The site on sirohydrochlorin cobaltochelatase from Alcanivoracaceae posed a mixed chemical problem. A helix rich in charged and polar side chains lay beside a strand with small hydrophobic ones and free backbone groups, so a binder had to complement both surfaces at once. The structures and binding effects described here were all predicted by computation, and none was measured.

Target sequence: MSKALLIMAHGSRSETANDEFRVLVNTVAESGPGAGQEYVAVLPCFLELANPSLIEAIQQLEHQPVKTVQLYPLFFNKGKHVGRDIPAQVEDARQRFPDLSIELLEYFGNAHGLTSLILQHVGEQA

Starting nanobody: EVQLVESGGGLVKPGGSLRLSCAASGRTSIIFMLAWFRQAPGKEREFVSAIRRSGKTYYADSVKGRFTISRDNAKNSLYLQMNSLRAEDTAVYYCAAAAAFFRVNSFEYMNYWGQGTLVTVSS

In silico complex, binder last:
Amino acid sequence: MSKALLIMAHGSRSETANDEFRVLVNTVAESGPGAGQEYVAVLPCFLELANPSLIEAIQQLEHQPVKTVQLYPLFFNKGKHVGRDIPAQVEDARQRFPDLSIELLEYFGNAHGLTSLILQHVGEQA
Amino acid sequence: EVQLVESGGGLVKPGGSLRLSCAASGRTSIIFMLAWFRQAPGKEREFVSAIRRSGKTYYADSVKGRFTISRDNAKNSLYLQMNSLRAEDTAVYYCAAAAAFFRVNSFEYMNYWGQGTLVTVSS
């Protein structure tokens, strides 16, 4: 099954901040053989304020052998965005792309390893 | 905005060598992949070689073993060493950059393009 990974940030009017996020997504794409072998594309997208949107990112896949799109919200808190806005955009995308399987993954802030990462990173700054 | 400027094209005899260069400037931090494409007269633009920021390289079958892609991250420069040149290598060579990962390396996924440099291989 060929799949693409879309990583979503909120978006910013600051293109410097958006570019930092795009670099992070590219770093994820290069990390280990699993990401490069499991996914035919690893793309940034934004909920608002920056391009591409979710729909625009899916449109970029038109020449890739994609059957499944996984959306990963890089958000710290559930809030209105994770709880309402992103699910609404996913439902809109499912309606626009009925031949794709679009999966909404758990958001970043719900990752089981997040606490350990925070402590490790704080400890490295001694 | 990323700007790409090629250089190093010219006229060379079959079996000869050329080295192409491409200087990148602007928002170079977002570049995931740098690539060379070429277009012969009357033909479609075709993939030649690519290199990711990590250093991983890709080659079209027609150039494997003869061409070597490299990059200098400190200088934001891309190079193509072309050895054992053949008449069918005659083309305009384009530097291109992609800002995201796509497994299929086709020209539609390149976000930025240079103006091209002509390579002519003839007796």

Residues are numbered sequentially along each chain, not by an antibody scheme. The nanobody's CDR1 and CDR2 loops faced the helix, while CDR3 ran along the strand and reached the target's His63 and Gln64. Every mutation was made in the nanobody, and each variant was compared with its parent, the best design up to that point.

## Variant 1: position 29

The first variant had aspartate in place of Ser29, which only grazed the target's Val23. It was predicted to bind much worse, and no reliable complex emerged. Repulsion from the target's nearby Asp19 was one possible cause.

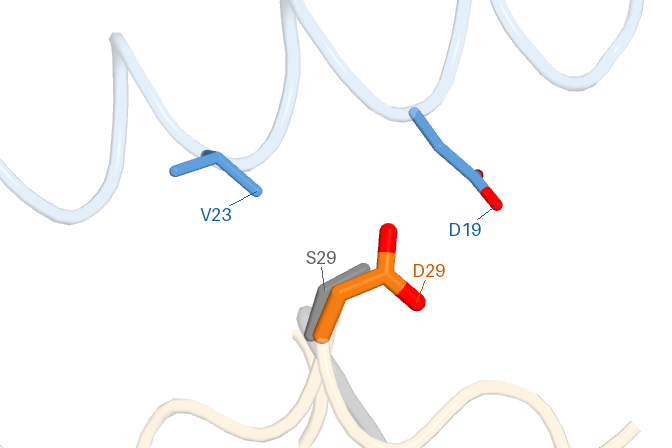
Aspartate (orange) in place of Ser29 (gray), overlaid on the parent's pose, with target Asp19 and Val23 (blue). Dashes in these pictures mark polar contacts in a single prediction; a bond that most other predictions lack is treated as absent in the text.

## Variant 2: position 101

Arginine was put in place of Phe101, which lay against the target's Ala29, Val40, Ala41 and Val42 and paired with the Val42 backbone. Predicted binding was far worse, with no dependable binding geometry. A charged group was probably ill suited to this hydrophobic patch.

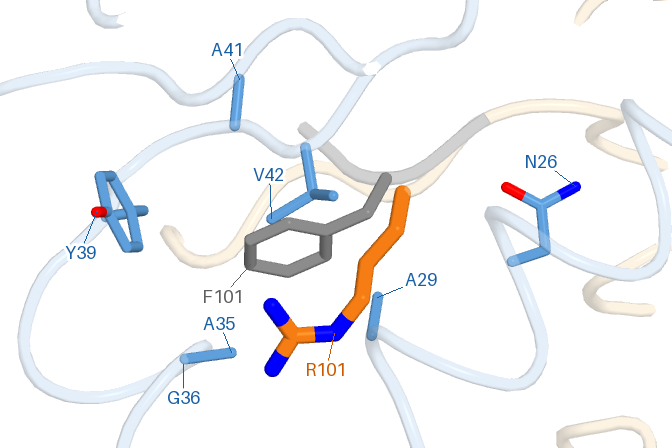
Arginine in place of Phe101, with target Ala29, Ala41 and Val42.

## Variant 3: positions 29, 101 and 109

Aspartate in place of Ser29 returned, now with tyrosine in place of Phe101 and phenylalanine in place of Tyr109, which had packed against and hydrogen-bonded to the target's His63 and Gln64. The combination was predicted to bind much worse and could not be placed with confidence. Asp29 alone had been enough to do that, so the aromatic exchanges could not be judged.

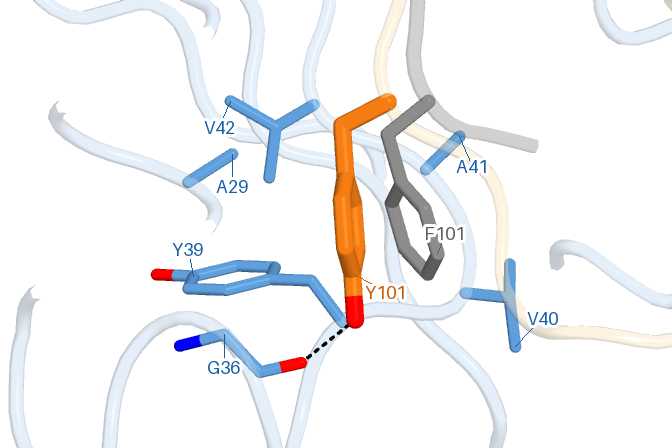
Tyrosine in place of Phe101, with target Ala29, Gly36 and Val42.

## Variant 4: position 109

Tryptophan in place of Tyr109 changed the ring lying against the target's His63 and Gln64. This variant was predicted to bind far worse. Its contacts were uncertain, but the larger indole may have been too bulky for that loop.

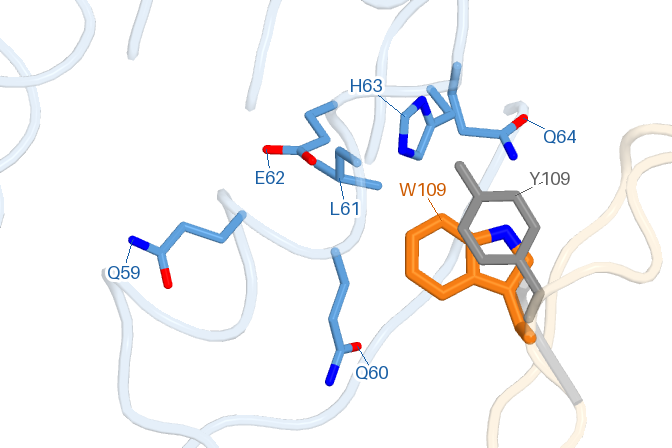
Tryptophan in place of Tyr109, with target Gln60, His63 and Gln64.

## Variant 5: positions 54 and 101

Tryptophan went in place of Ser54, a hydrogen-bond partner of the target's Glu30, and isoleucine in place of Phe101 on the hydrophobic patch. Much worse binding was predicted, without a settled orientation. Either crowding near Glu30 or loss of the flat ring could have been responsible.

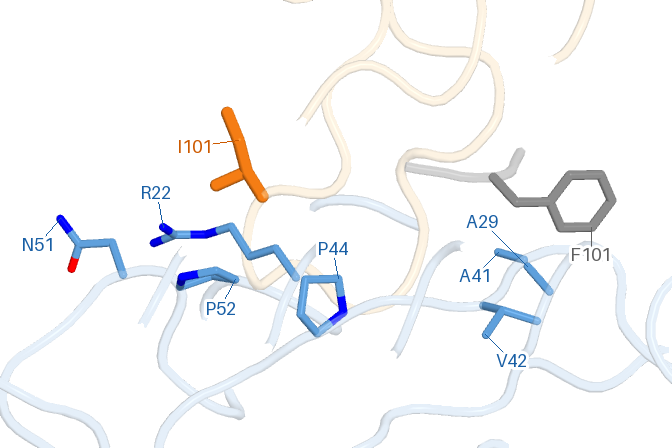
Isoleucine in place of Phe101, overlaid on the parent's pose, with target Ala29, Ala41 and Val42.

## Variant 6: positions 32 and 53

This variant carried tyrosine in place of Phe32, which rested on the target's Asn26, Ala29 and Glu30, and threonine in place of Arg53, which hardly reached Glu30. It was predicted to bind worse. Both new residues hydrogen-bonded to Glu30, but the backbone bond from the binder's Ser54 disappeared, suggesting that they had disturbed an existing arrangement.

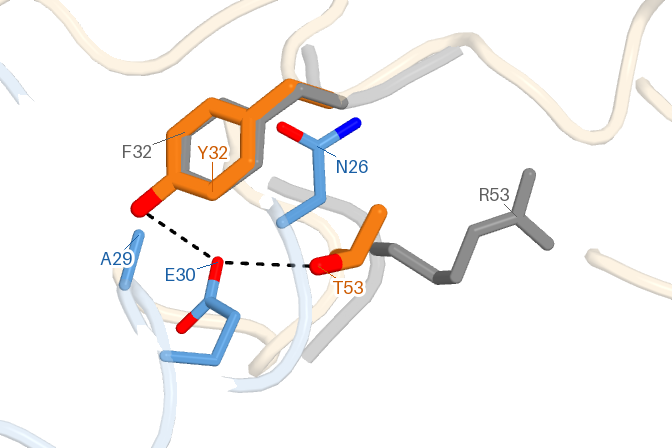
Tyrosine in place of Phe32 and threonine in place of Arg53, with target Asn26, Ala29 and Glu30.

## Variant 7: positions 32 and 102

Asparagine in place of Phe32, on the helix, accompanied methionine in place of Phe102, which touched the target's Ala41, Leu43, Gln60 and Gln64. The pair was predicted to bind worse. Asn32 hydrogen-bonded to the target's Glu30 but packed only against Asn26, and Met102 no longer reached Ala41. The binder's Phe101 and Tyr109 also lost contacts. Reduced packing probably outweighed the new bond.

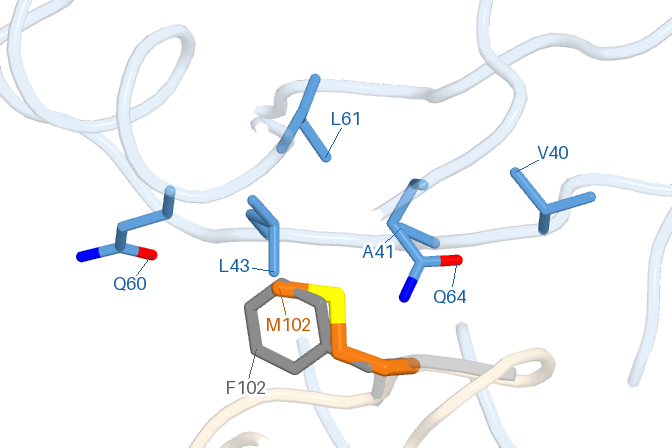
Methionine in place of Phe102, with target Ala41, Leu43, Gln60 and Gln64.

## Variant 8: positions 27, 32 and 101

Asparagine was introduced in place of Arg27, which formed a salt bridge with the target's Asp19. Leucine in place of Phe32 and glycine in place of Phe101 altered the residues covering helix and strand. Predicted binding was much worse, and no trustworthy complex formed. The lost charge, the lost rings and glycine's flexibility could each have contributed.

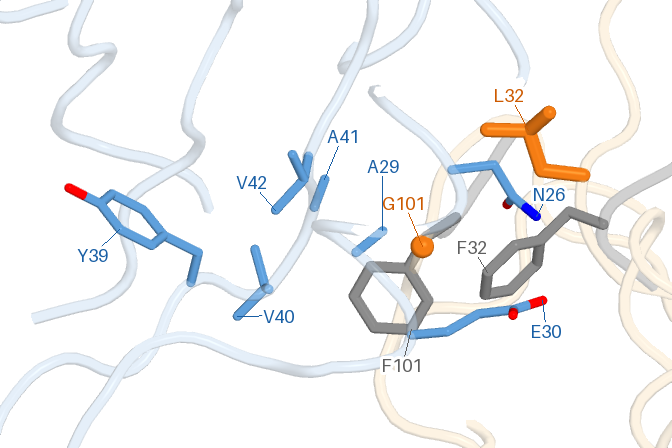
Glycine in place of Phe101 and leucine in place of Phe32, with target Asn26, Ala29 and Val42.

## Variant 9: positions 52 and 99

Tyrosine stood in place of Arg52, a salt-bridge partner of the target's Glu30, and aspartate in place of Ala99, whose backbone bonded to the target's Asn26. The variant was predicted to bind worse. Asp99 kept that bond, but Tyr52 made no lasting contact and the binder's Ser54 lost a hydrogen bond to Glu30. Poorer pairing with that carboxylate was a likely cause.

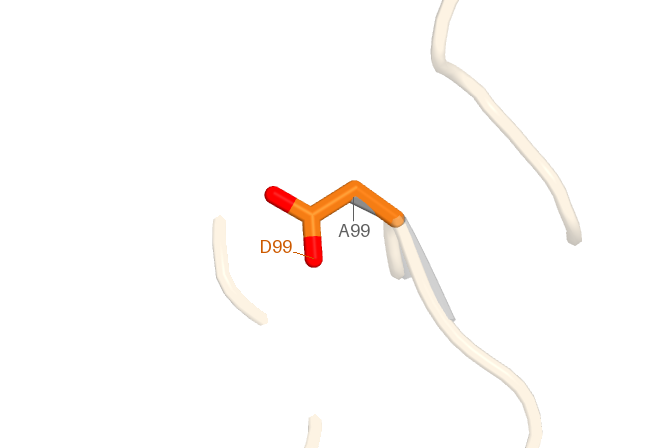
Aspartate in place of Ala99, with no target residue near enough to draw.

## Variant 10: positions 33 and 99

Alanine in place of Met33, which had no persistent target contact, was combined with leucine in place of Ala99, the backbone partner of the target's Asn26. This design was predicted to bind better and became the parent. Neither position gained a contact. Elsewhere, the binder's Arg27 added a salt bridge to the target's Glu15, while its Phe32 and Val104 lost some packing. The loops may have shifted, but the contacts gave no clear explanation.

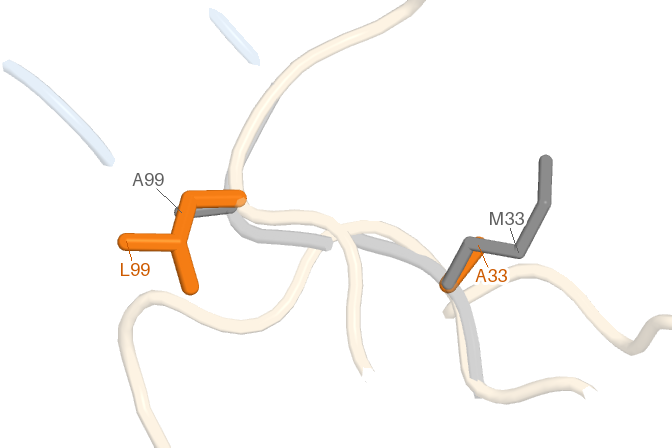
Leucine in place of Ala99 and alanine in place of Met33, with no target residue near enough to draw.

## Variant 11: positions 30, 99 and 108

The mutations were tyrosine in place of Ile30, asparagine in place of Leu99 and glutamine in place of Glu108. Ile30 had touched the target's Asp19, Glu108 had touched its His63, and the backbones of Ile30 and Leu99 had bonded to its Asn26. Worse binding was predicted. Those contacts all survived and Tyr30 also reached the target's Arg22, so they did not account for the result.

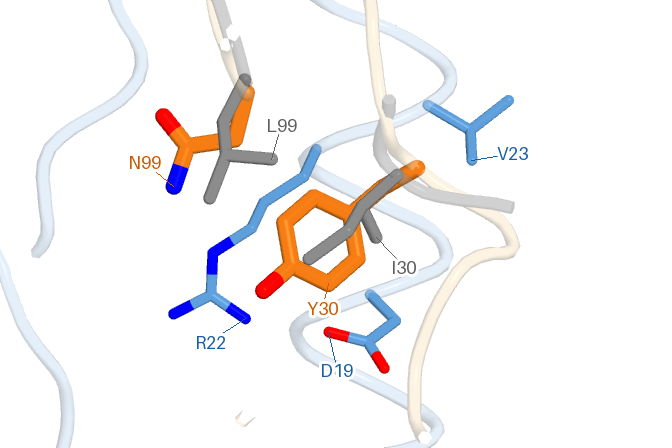
Tyrosine in place of Ile30 and asparagine in place of Leu99, with target Asp19, Arg22 and Val23.

## Variant 12: positions 54, 101 and 104

Asparagine went in place of Ser54 beside the target's Glu30, tyrosine in place of Phe101 on the hydrophobic patch, and aspartate in place of Val104, which brushed the target's Gln64. The variant was predicted to bind better, and all three mutations were carried forward.

Tyr101 preserved the strand contacts and hydrogen-bonded to the backbone of the target's Gly36, while Asp104 bonded to Gln64. Asn54 kept the backbone bond to Glu30, and the binder's Arg53 formed a salt bridge with that glutamate as its Arg52 withdrew. Improved polar pairing probably helped, although no single mutation could be credited.

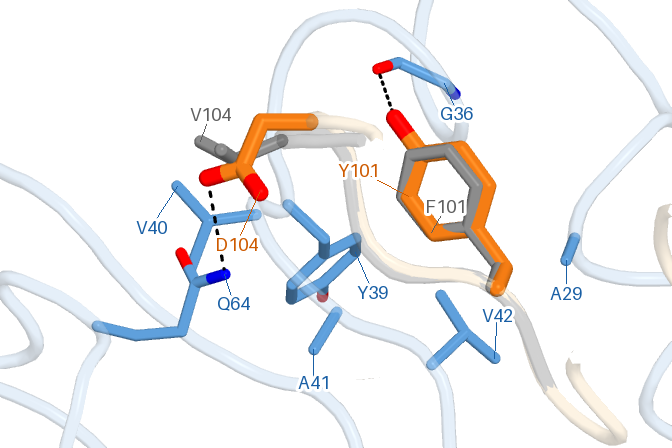
Tyrosine in place of Phe101 and aspartate in place of Val104, with target Gly36, Val42 and Gln64.

## Variant 13: positions 27, 31 and 32

Phenylalanine was put in place of Arg27, which bridged to the target's Glu15 and Asp19. With it came valine in place of Ile31, at the fringe of the target's Asn26, and tryptophan in place of Phe32, which lay on Asn26 and Glu30. The design was predicted to bind far worse and had no reliable placement. Lost salt bridges or an oversized ring were plausible causes.

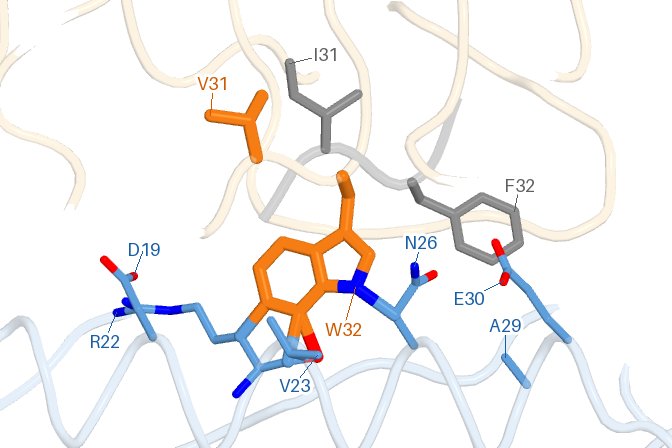
Tryptophan in place of Phe32 and valine in place of Ile31, with target Asn26, Ala29 and Glu30.

## Variant 14: positions 27 and 103

Glutamine in place of the salt-bridging Arg27 was paired with valine in place of Arg103, which packed against the target's Val40 and bonded to its backbone. Predicted binding was much worse, leaving the contacts undefined. Removing positive charges may have been costly against so acidic a site.

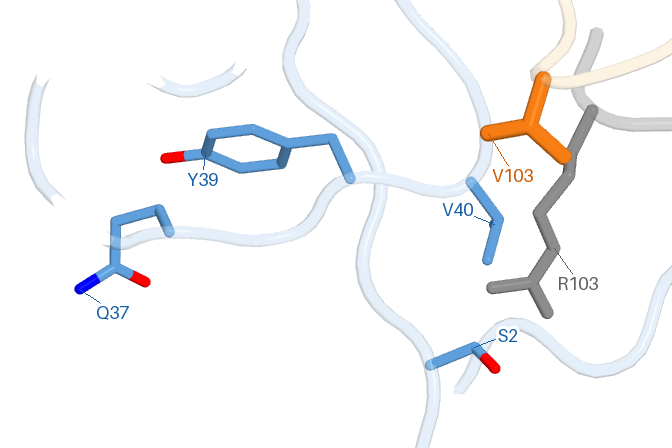
Valine in place of Arg103, with target Gln37, Tyr39 and Val40.

## Variant 15: positions 103, 105 and 109

CDR3 received proline in place of Arg103, tyrosine in place of Asn105 and aspartate in place of Tyr109. Asn105 had no stable contact, whereas Arg103 held the target's Val40 and Tyr109 its His63 and Gln64. Far worse binding was predicted, with no convincing complex. Proline lacks an amide hydrogen and may have broken the backbone pairing, though its effect was not isolated.

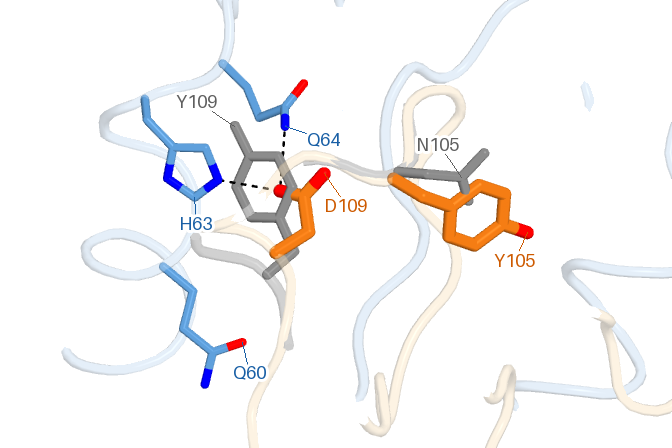
Aspartate in place of Tyr109 and tyrosine in place of Asn105, with target Gln60, His63 and Gln64.

## Variant 16: position 109

The only mutation was asparagine in place of Tyr109, whose packing and hydrogen bonds involved the target's His63 and Gln64. This variant was predicted to bind better and replaced the parent. Asn109 retained just a hydrogen bond to Gln64, while the binder's Asp104 lost its own and Tyr101 ceased to touch the target's Val40. These losses did not explain the gain, though a compact, neutral amide may have fitted this polar edge more easily than a ring.

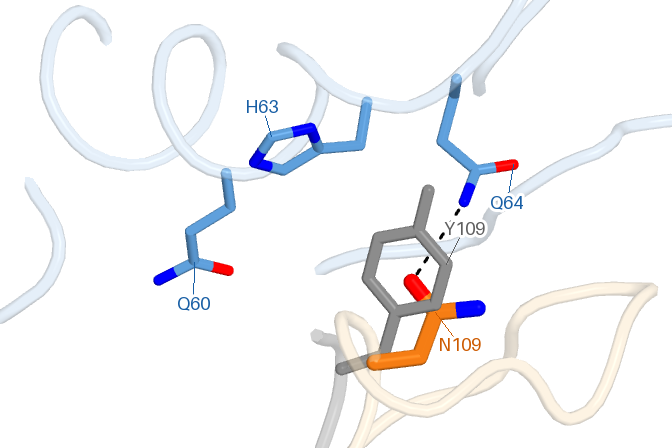
Asparagine in place of Tyr109, with target Gln60, His63 and Gln64.

## Variant 17: position 53

Histidine was tried in place of Arg53, which by then touched the target's Asn26, hydrogen-bonded to its Thr27 and formed a salt bridge with its Glu30. The variant was predicted to bind worse. His53 merely rested against Glu30, probably because the shorter, mostly neutral imidazole lacked arginine's reach and charge.

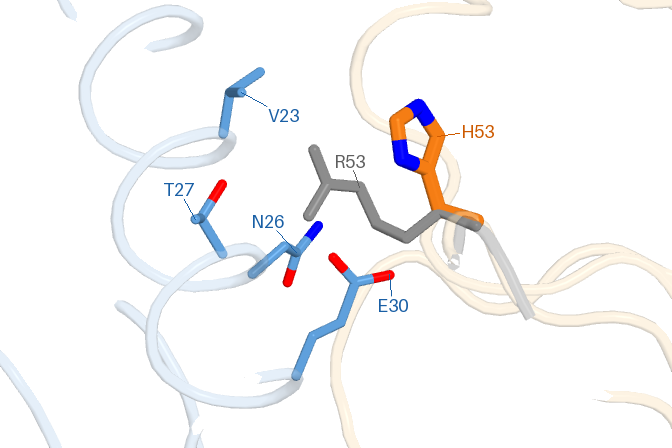
Histidine in place of Arg53, with target Asn26, Thr27 and Glu30.

## Variant 18: positions 52, 53 and 101

Lysine went in place of Arg52, which only skimmed the target's Glu30, leucine in place of Arg53, which bridged to it, and tryptophan in place of Tyr101 on the hydrophobic patch. Predicted binding was much worse, and the geometry was unresolved. Leucine could not sustain the salt bridge, and the indole may have overfilled the patch.

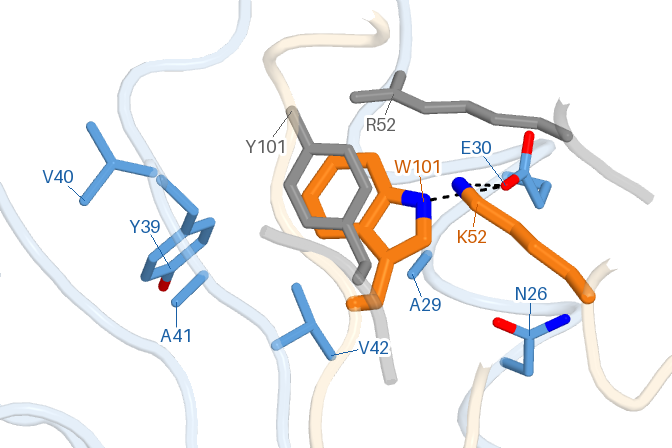
Tryptophan in place of Tyr101 and lysine in place of Arg52, with target Ala29, Glu30 and Val42.

## What the predictions favored

Variant 16 was the best design, with a confidently modelled interface, and was predicted to bind far better than the starting nanobody. It had acquired Ala33, Asn54, Leu99, Tyr101, Asp104 and Asn109.

Final sequence: EVQLVESGGGLVKPGGSLRLSCAASGRTSIIFALAWFRQAPGKEREFVSAIRRNGKTYYADSVKGRFTISRDNAKNSLYLQMNSLRAEDTAVYYCAAALAYFRDNSFENMNYWGQGTLVTVSS

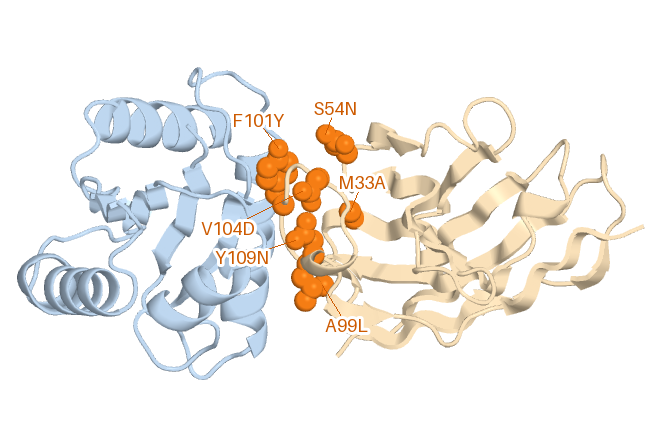
The final complex, with the target pale blue, the binder pale orange and the side chains that differ from the start as orange spheres.

Along the helix, the predictions favored long, positive side chains: the binder's Arg27 for the target's Glu15 and Asp19, and its Arg53 for the target's Glu30. The evidence was cleaner for Arg53, since Arg27 was never mutated alone. The binder's Phe32 supplied packing, and its backbone at positions 30 and 99 held the target's Asn26.

Along the strand, they favored phenylalanine or tyrosine at binder position 101, phenylalanine at 102, and backbone pairing from 101 and 103 to the target's Val42 and Val40. Beside the target's Gln64, a small, neutral hydrogen-bonding residue was preferred at 109.

The clearest things to avoid in the binder were aspartate at 29, arginine at 101, tryptophan at 109 and histidine at 53. Combined mutations also cautioned, less directly, against removing the ring at 101, enlarging it to an indole, or placing proline in the paired backbone.